A tryptophan on a β-strand of the target offers its broad indole ring to a binder, close to a pair of isoleucines and a loop running proline, asparagine, glycine. The target is a peptidylprolyl isomerase from Dimargaris cristalligena, and the binder is a nanobody. All structures and binding effects described here are computed, and none has been tested at the bench.

Target sequence: MGVDIKTIAEGYGPNPKQGQTVTIHYTSILPNGSKFDSSHDRNCPSSFVVGRGKVIRGWEEAVLKMKKGGKAWLTVTPDYGFGSRGSLPIIPPNSKLIFDFELIDIK

Starting nanobody: QVQLQESGGGLVQAGGSLRLSCAASGSLSGVFSMTWYRQAPGKQREWVATMFKYGITEYASSVEGRFTLSRDNAKNTVYLQMNSLKPEDTAVYYCNLKKDGRDYWGQGTQVTVSS

A model of the two together, with the target as the first chain:
Amino acid sequence: MGVDIKTIAEGYGPNPKQGQTVTIHYTSILPNGSKFDSSHDRNCPSSFVVGRGKVIRGWEEAVLKMKKGGKAWLTVTPDYGFGSRGSLPIIPPNSKLIFDFELIDIK
Amino acid sequence: QVQLQESGGGLVQAGGSLRLSCAASGSLSGVFSMTWYRQAPGKQREWVATMFKYGITEYASSVEGRFTLSRDNAKNTVYLQMNSLKPEDTAVYYCNLKKDGRDYWGQGTQVTVSS
Repeated sequence: MGVDIKTIAEGYGPNPKQGQTVTIHYTSILPNGSKFDSSHDRNCPSSFVVGRGKVIRGWEEAVLKMKKGGKAWLTVTPDYGFGSRGSLPIIPPNSKLIFDFELIDIK
Repeated sequence: QVQLQESGGGLVQAGGSLRLSCAASGSLSGVFSMTWYRQAPGKQREWVATMFKYGITEYASSVEGRFTLSRDNAKNTVYLQMNSLKPEDTAVYYCNLKKDGRDYWGQGTQVTVSS
């Protein structure tokens, strides 16, 4: 339950900690293979402070288990994503979400 | 530039099994996903199952536990093993391949499950 992490590349160094800023590239995917969001499409990585509740719970928990330079395929249950409400019209209610995730930097 | 050919459809009694194949004309290297959809008469096309790169699979709730994806990279083919078939599974099944930002579709194969 929650987030499943399939490690594609492990990376190096320590895992991020609460309060640190992580910088990531990602592609967000529905179970049918449809992309709905990607930092690559903006040509700009995304950053957030770990533990501030600014991103879905699945991301918060996943980055704590990753290392700088790591790549992972994340599968996030609805309760760790957008829940029973979803985010219409793009994300239906009770959607499992998939992310192609790369942790670029930890500061 | 990628061609897909579905096969393995047919008539089967309820409770039976079929294995569908989706063969690609070229290498599956670099393929983002291969997805099965189905469309019954008078209904909208419905997602069934997806195999992503790295071998990760996802299934619609209506088929989970009964349908299983697998692939043979040497034959550039993805399989959908369909067990415990129900009349509700009757549909034309389509294979979709996503590669290099493009979608490729097969022609479909008919699956008919009699009661």

Numbering is sequential along each chain, with no antibody scheme applied. Each round edits the incumbent, the best design so far, and is compared with it.

The first round makes Y54F in CDR2, where the binder's Tyr54 rests against target Lys6, Ile8 and Trp73. The edit is predicted to be deleterious. Phenylalanine keeps those partners, while binder Thr35 gains a hydrogen bond to the backbone of target Asn32 and binder Glu58 stops packing against target Lys96. These shifts do not clearly explain the result.

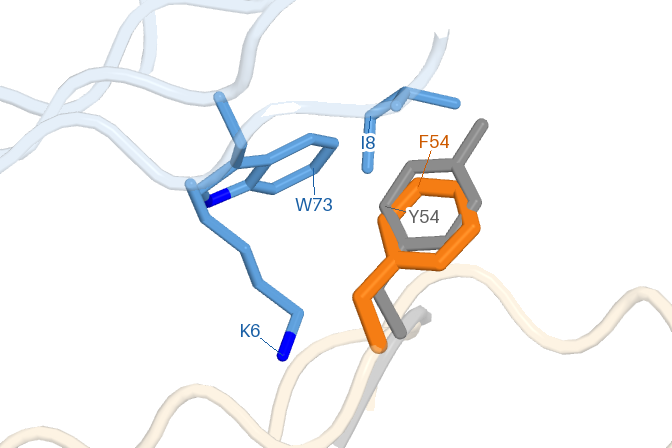
Y54F beside target Lys6, Ile8 and Trp73, with the old side chain in gray, the new one in orange and target residues in blue. The close-ups each come from a single predicted structure, whose polar contacts are dashed; the discussion ignores those that don't recur across predictions.

Y54V replaces the same tyrosine with a small, branched side chain. It is predicted to be neutral, so the incumbent stays. Valine touches target Ile8 and Trp73 but not Lys6. Binder Phe52 loses target Pro31, and binder Lys53 loses both Trp73 and its salt bridge to target Asp100. An aromatic ring appears dispensable at position 54.

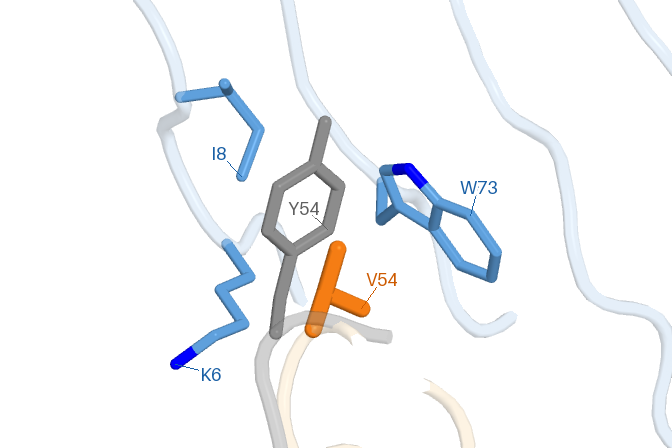
Y54V with target Lys6, Ile8 and Trp73.

Y54W puts a larger ring in the tyrosine's place against target Lys6, Ile8 and Trp73. This design underperforms in silico. Tryptophan reaches no new partner, and the binder loses the Lys53 salt bridge and the packing of Glu58 on target Lys96. The extra bulk may nudge CDR2 without adding anything useful.

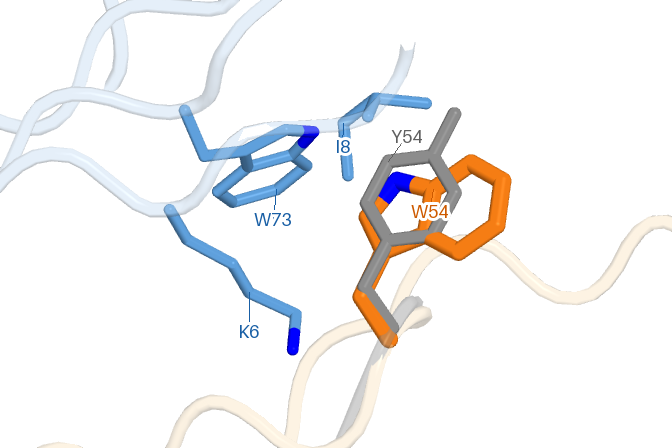
Y54W next to target Lys6, Ile8 and Trp73.

In CDR3, K98T shortens a binder lysine that lies against target Gly33. The result is expected to be a weaker binder. Threonine makes no lasting contact with the target, probably because it lacks the length to reach the loop.

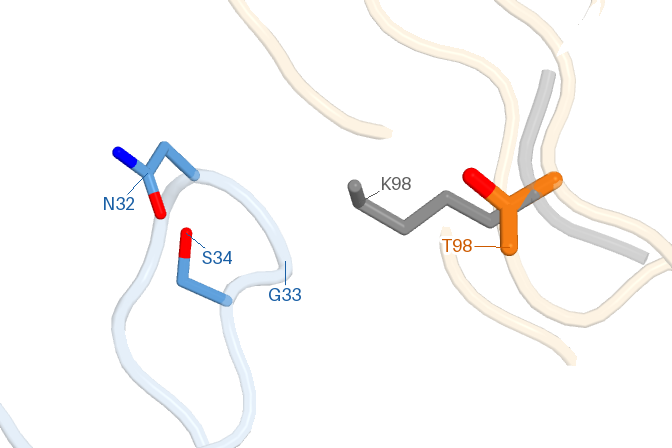
K98T near target Asn32, Gly33 and Ser34.

T50M alters the CDR2 threonine that hydrogen-bonds to the backbone of target Pro31. By the model, this variant is far less likely to bind, and it settles into no reliable pose. Methionine has no hydroxyl to offer, and its longer side chain may crowd the target loop.

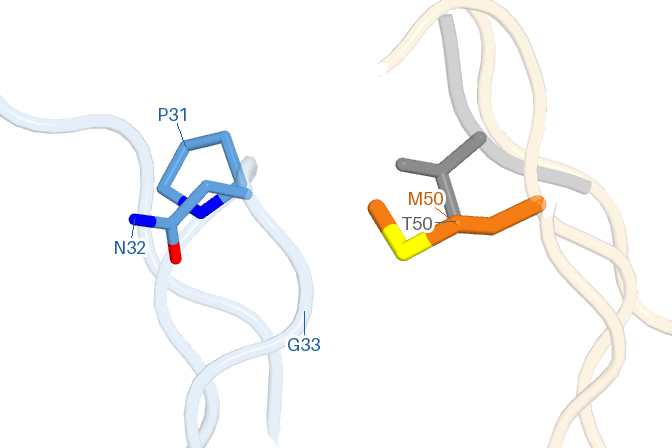
T50M at target Pro31, Asn32 and Gly33.

The next round, K53T, changes the CDR2 lysine that leans on target Trp73 and pairs with target Asp100. The outcome is a predicted loss. Threonine still touches Trp73 but cannot form the salt bridge. The missing charge may matter, although Y54V loses the same bridge at no net cost.

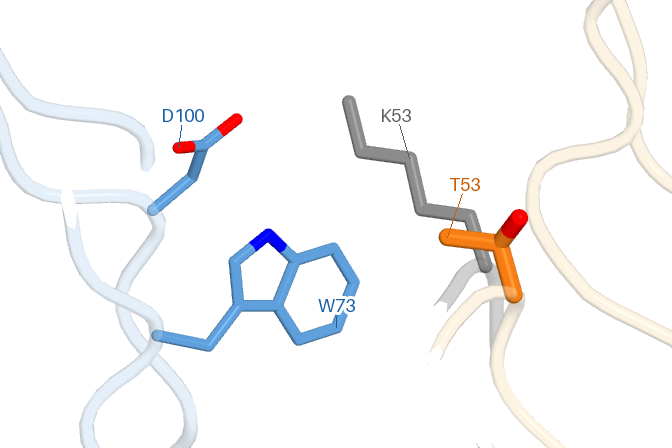
K53T with target Trp73 and Asp100.

F52G removes the side chain of the binder's Phe52, which nestles among target Ile29, Pro31, Gly33, Trp73 and Ile98. The edit is predicted to be strongly deleterious. No dependable complex emerges, suggesting that the ring anchors the nanobody in this largely nonpolar patch.

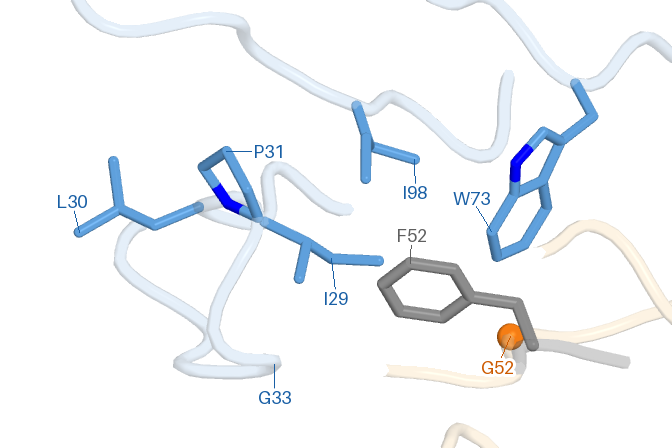
F52G amid target Ile29, Leu30, Pro31, Gly33, Trp73 and Ile98.

E58F acts on the CDR2 glutamate that touches target Pro31 and forms a salt bridge with target Lys96. The variant performs about as well as the incumbent in silico and is not kept. Phenylalanine contacts both residues and adds target Thr75 and Ile98, but the bridge disappears, as does that of binder Lys53. Wider packing plausibly offsets the lost charge pairs.

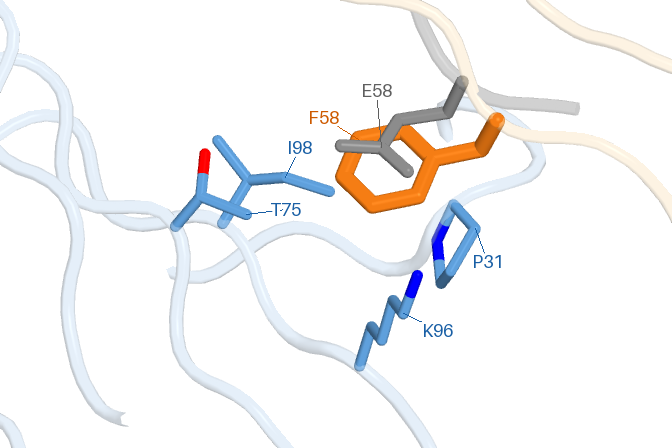
E58F with target Pro31, Thr75, Lys96 and Ile98.

Y54A trims the binder tyrosine that covers target Lys6, Ile8 and Trp73 down to a methyl group. The model rates it less likely to bind. Position 54 still touches Trp73 and makes a backbone hydrogen bond to Lys6, but loses Ile8, and binder Lys53 loses its salt bridge. Reaching Ile8 may separate valine from alanine, though it cannot be the whole story, since phenylalanine and tryptophan reach it too.

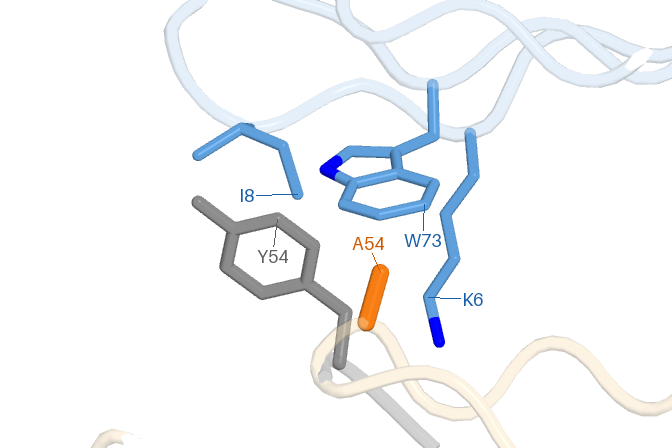
Y54A beside target Lys6, Ile8 and Trp73.

F52V swaps the ring wedged among target Ile29, Pro31, Gly33, Trp73 and Ile98 for a smaller nonpolar group. A large predicted loss follows. As with glycine, the binding pose is uncertain. Being hydrophobic is apparently not enough here, and the patch probably needs the ring's size or flat shape.

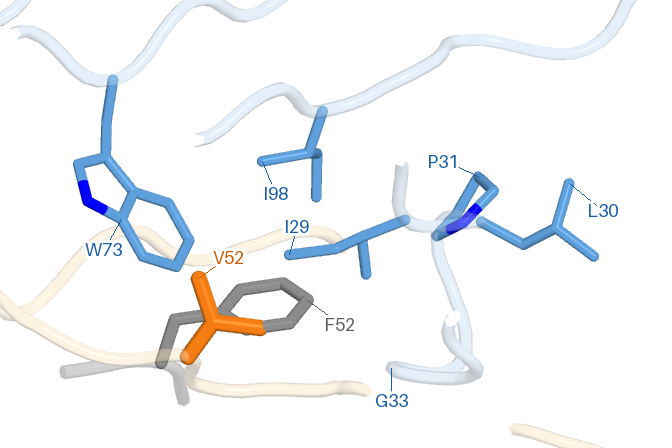
F52V amid target Ile29, Leu30, Pro31, Gly33, Trp73 and Ile98.

In CDR1, F32L replaces a binder phenylalanine lying against target Ile29 and Trp73. This design outperforms the incumbent in silico and takes its place. Leucine keeps only Ile29, but binder Thr35 now hydrogen-bonds to the backbone of target Asn32, binder Thr50 packs against Asn32, and binder Lys98 reaches target Ser34. The smaller side chain may let the nanobody sit closer to that loop.

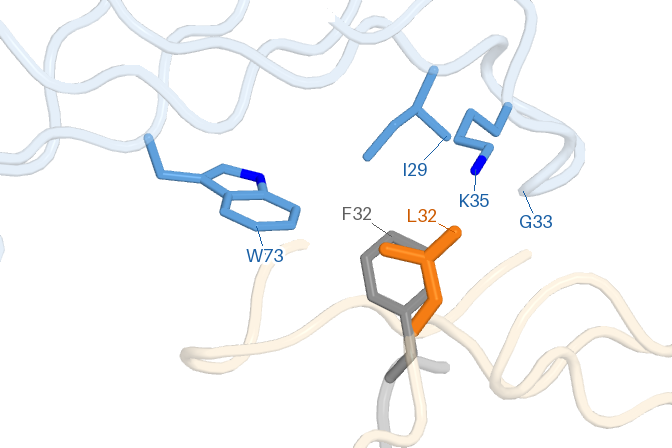
F32L with target Ile29, Gly33, Lys35 and Trp73.

On the F32L background, T35S takes a methyl group from the CDR1 threonine bonded to the backbone of target Asn32. The edit is predicted to be beneficial and is carried forward. Serine keeps the hydrogen bond, and binder Lys98 adds its own to the same residue's backbone. A slimmer side chain likely gives the loop more room.

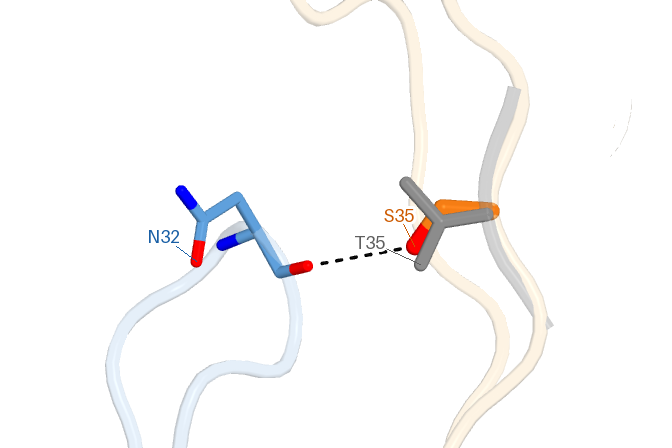
T35S at target Asn32.

S35D then places a carboxylate where the binder's serine bonds to the backbone of target Asn32. This is expected to be a much weaker binder. Aspartate only grazes Asn32, while binder Thr50 and Lys98 lose their packing on target Asn32 and Ser34, respectively. A charged aspartate cannot donate a hydrogen bond and is costly to bury, which may push the loop away.

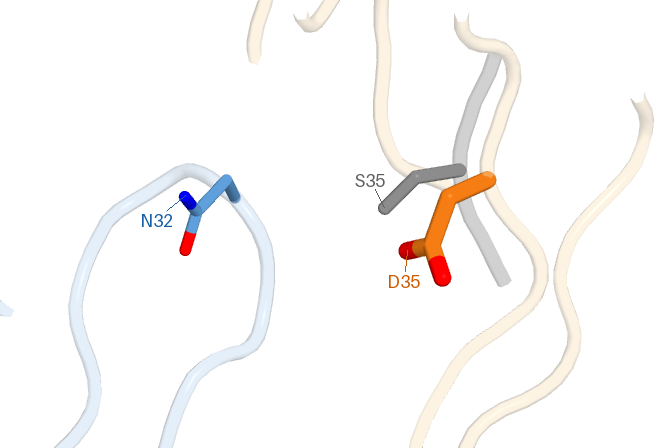
S35D at target Asn32.

T50S pares down the binder threonine that bonds to the backbone of target Pro31 and now also touches target Asn32. Predicted binding is essentially unchanged, and Thr50 stays. Serine preserves the bond but gives up the packing, while binder Tyr37 gains a hydrogen bond to the Asn32 backbone. Together with T50M, this suggests that a small hydroxyl side chain is what counts.

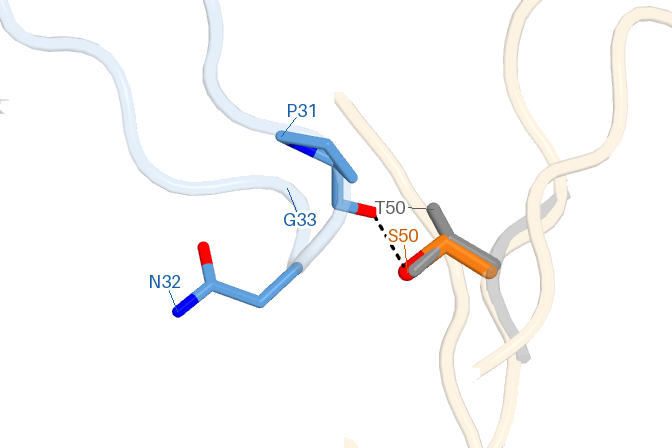
T50S beside target Pro31, Asn32 and Gly33.

E58F is tried again, now on F32L/T35S, where the glutamate still touches target Pro31 and pairs with target Lys96. Once more it is predicted to be neutral and is set aside. The ring spans target Pro31, Thr75, Lys96 and Ile98, and binder Leu32 picks up target Trp73. However, binder Ser35 and Lys98 lose their hydrogen bonds to target Asn32, and binder Ile56 leaves target Lys6, so the changes may cancel.

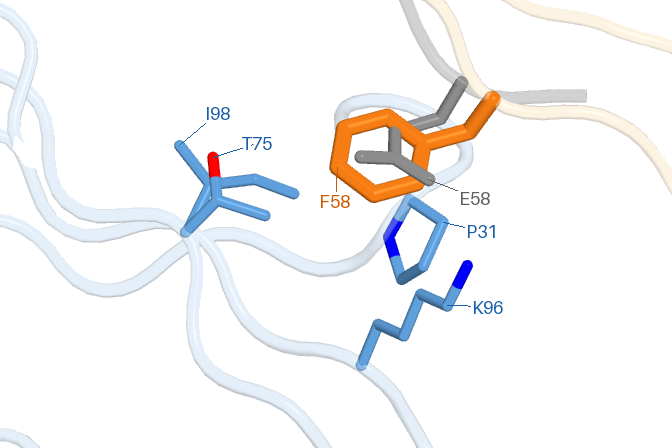
E58F on the F32L/T35S background, with target Pro31, Thr75, Lys96 and Ile98.

E58V substitutes a compact nonpolar residue for that same glutamate between target Pro31 and Lys96. It brings a predicted gain and becomes the incumbent. Valine packs against Pro31 and target Ile98, and the framework's Glu64 takes over the salt bridge to Lys96. Binder Leu32 loses target Ile29, and binder Ser35 and Thr50 lose their contacts with target Asn32. Unlike phenylalanine, valine adds nonpolar packing with Lys96 still paired, which may explain the difference.

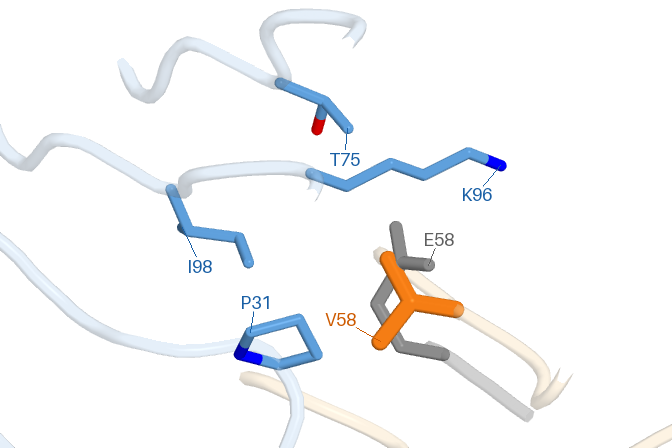
E58V with target Pro31, Thr75, Lys96 and Ile98.

The best design overall is F32L/T35S/E58V, which far outperforms the starting nanobody in silico and has a confidently modeled interface. In it, binder Leu32 lies against target Lys35, and binder Lys53 touches target Trp73 without bridging to Asp100.

Final nanobody: QVQLQESGGGLVQAGGSLRLSCAASGSLSGVLSMSWYRQAPGKQREWVATMFKYGITVYASSVEGRFTLSRDNAKNTVYLQMNSLKPEDTAVYYCNLKKDGRDYWGQGTQVTVSS

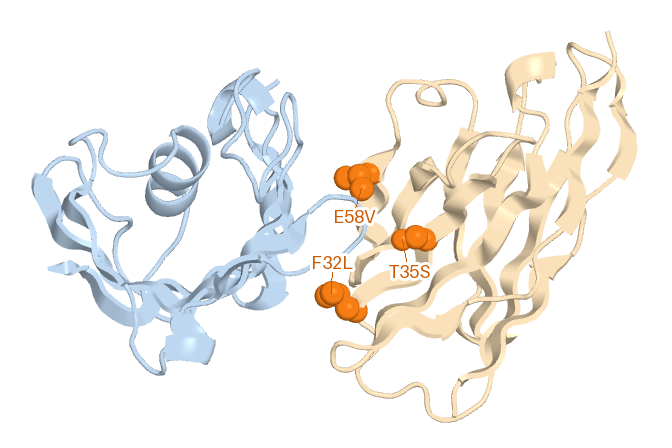
The final complex, with the target in pale blue, the binder in pale orange and the side chains that differ from the start as orange spheres.

Against this target, the predictions favor a binder built around Phe52, whose ring fills the patch formed by target Ile29, Pro31, Gly33, Trp73 and Ile98. They also favor a close fit to the target loop from Pro31 to Ser34, with threonine or serine at binder position 50 bonding to the backbone, serine at 35 and a long lysine at 98. Binder Trp47 and Ile56 also line the interface but are never varied.

Around that core, the model prefers leucine to phenylalanine at binder position 32, lysine to threonine at 53, and valine at 58, with Glu64 pairing with target Lys96. Tyrosine or valine serves at 54, where phenylalanine, tryptophan and alanine do less well. The largest predicted losses come from shrinking Phe52, placing bulky methionine at 50 or putting a negative charge at 35, so these are the changes to avoid most.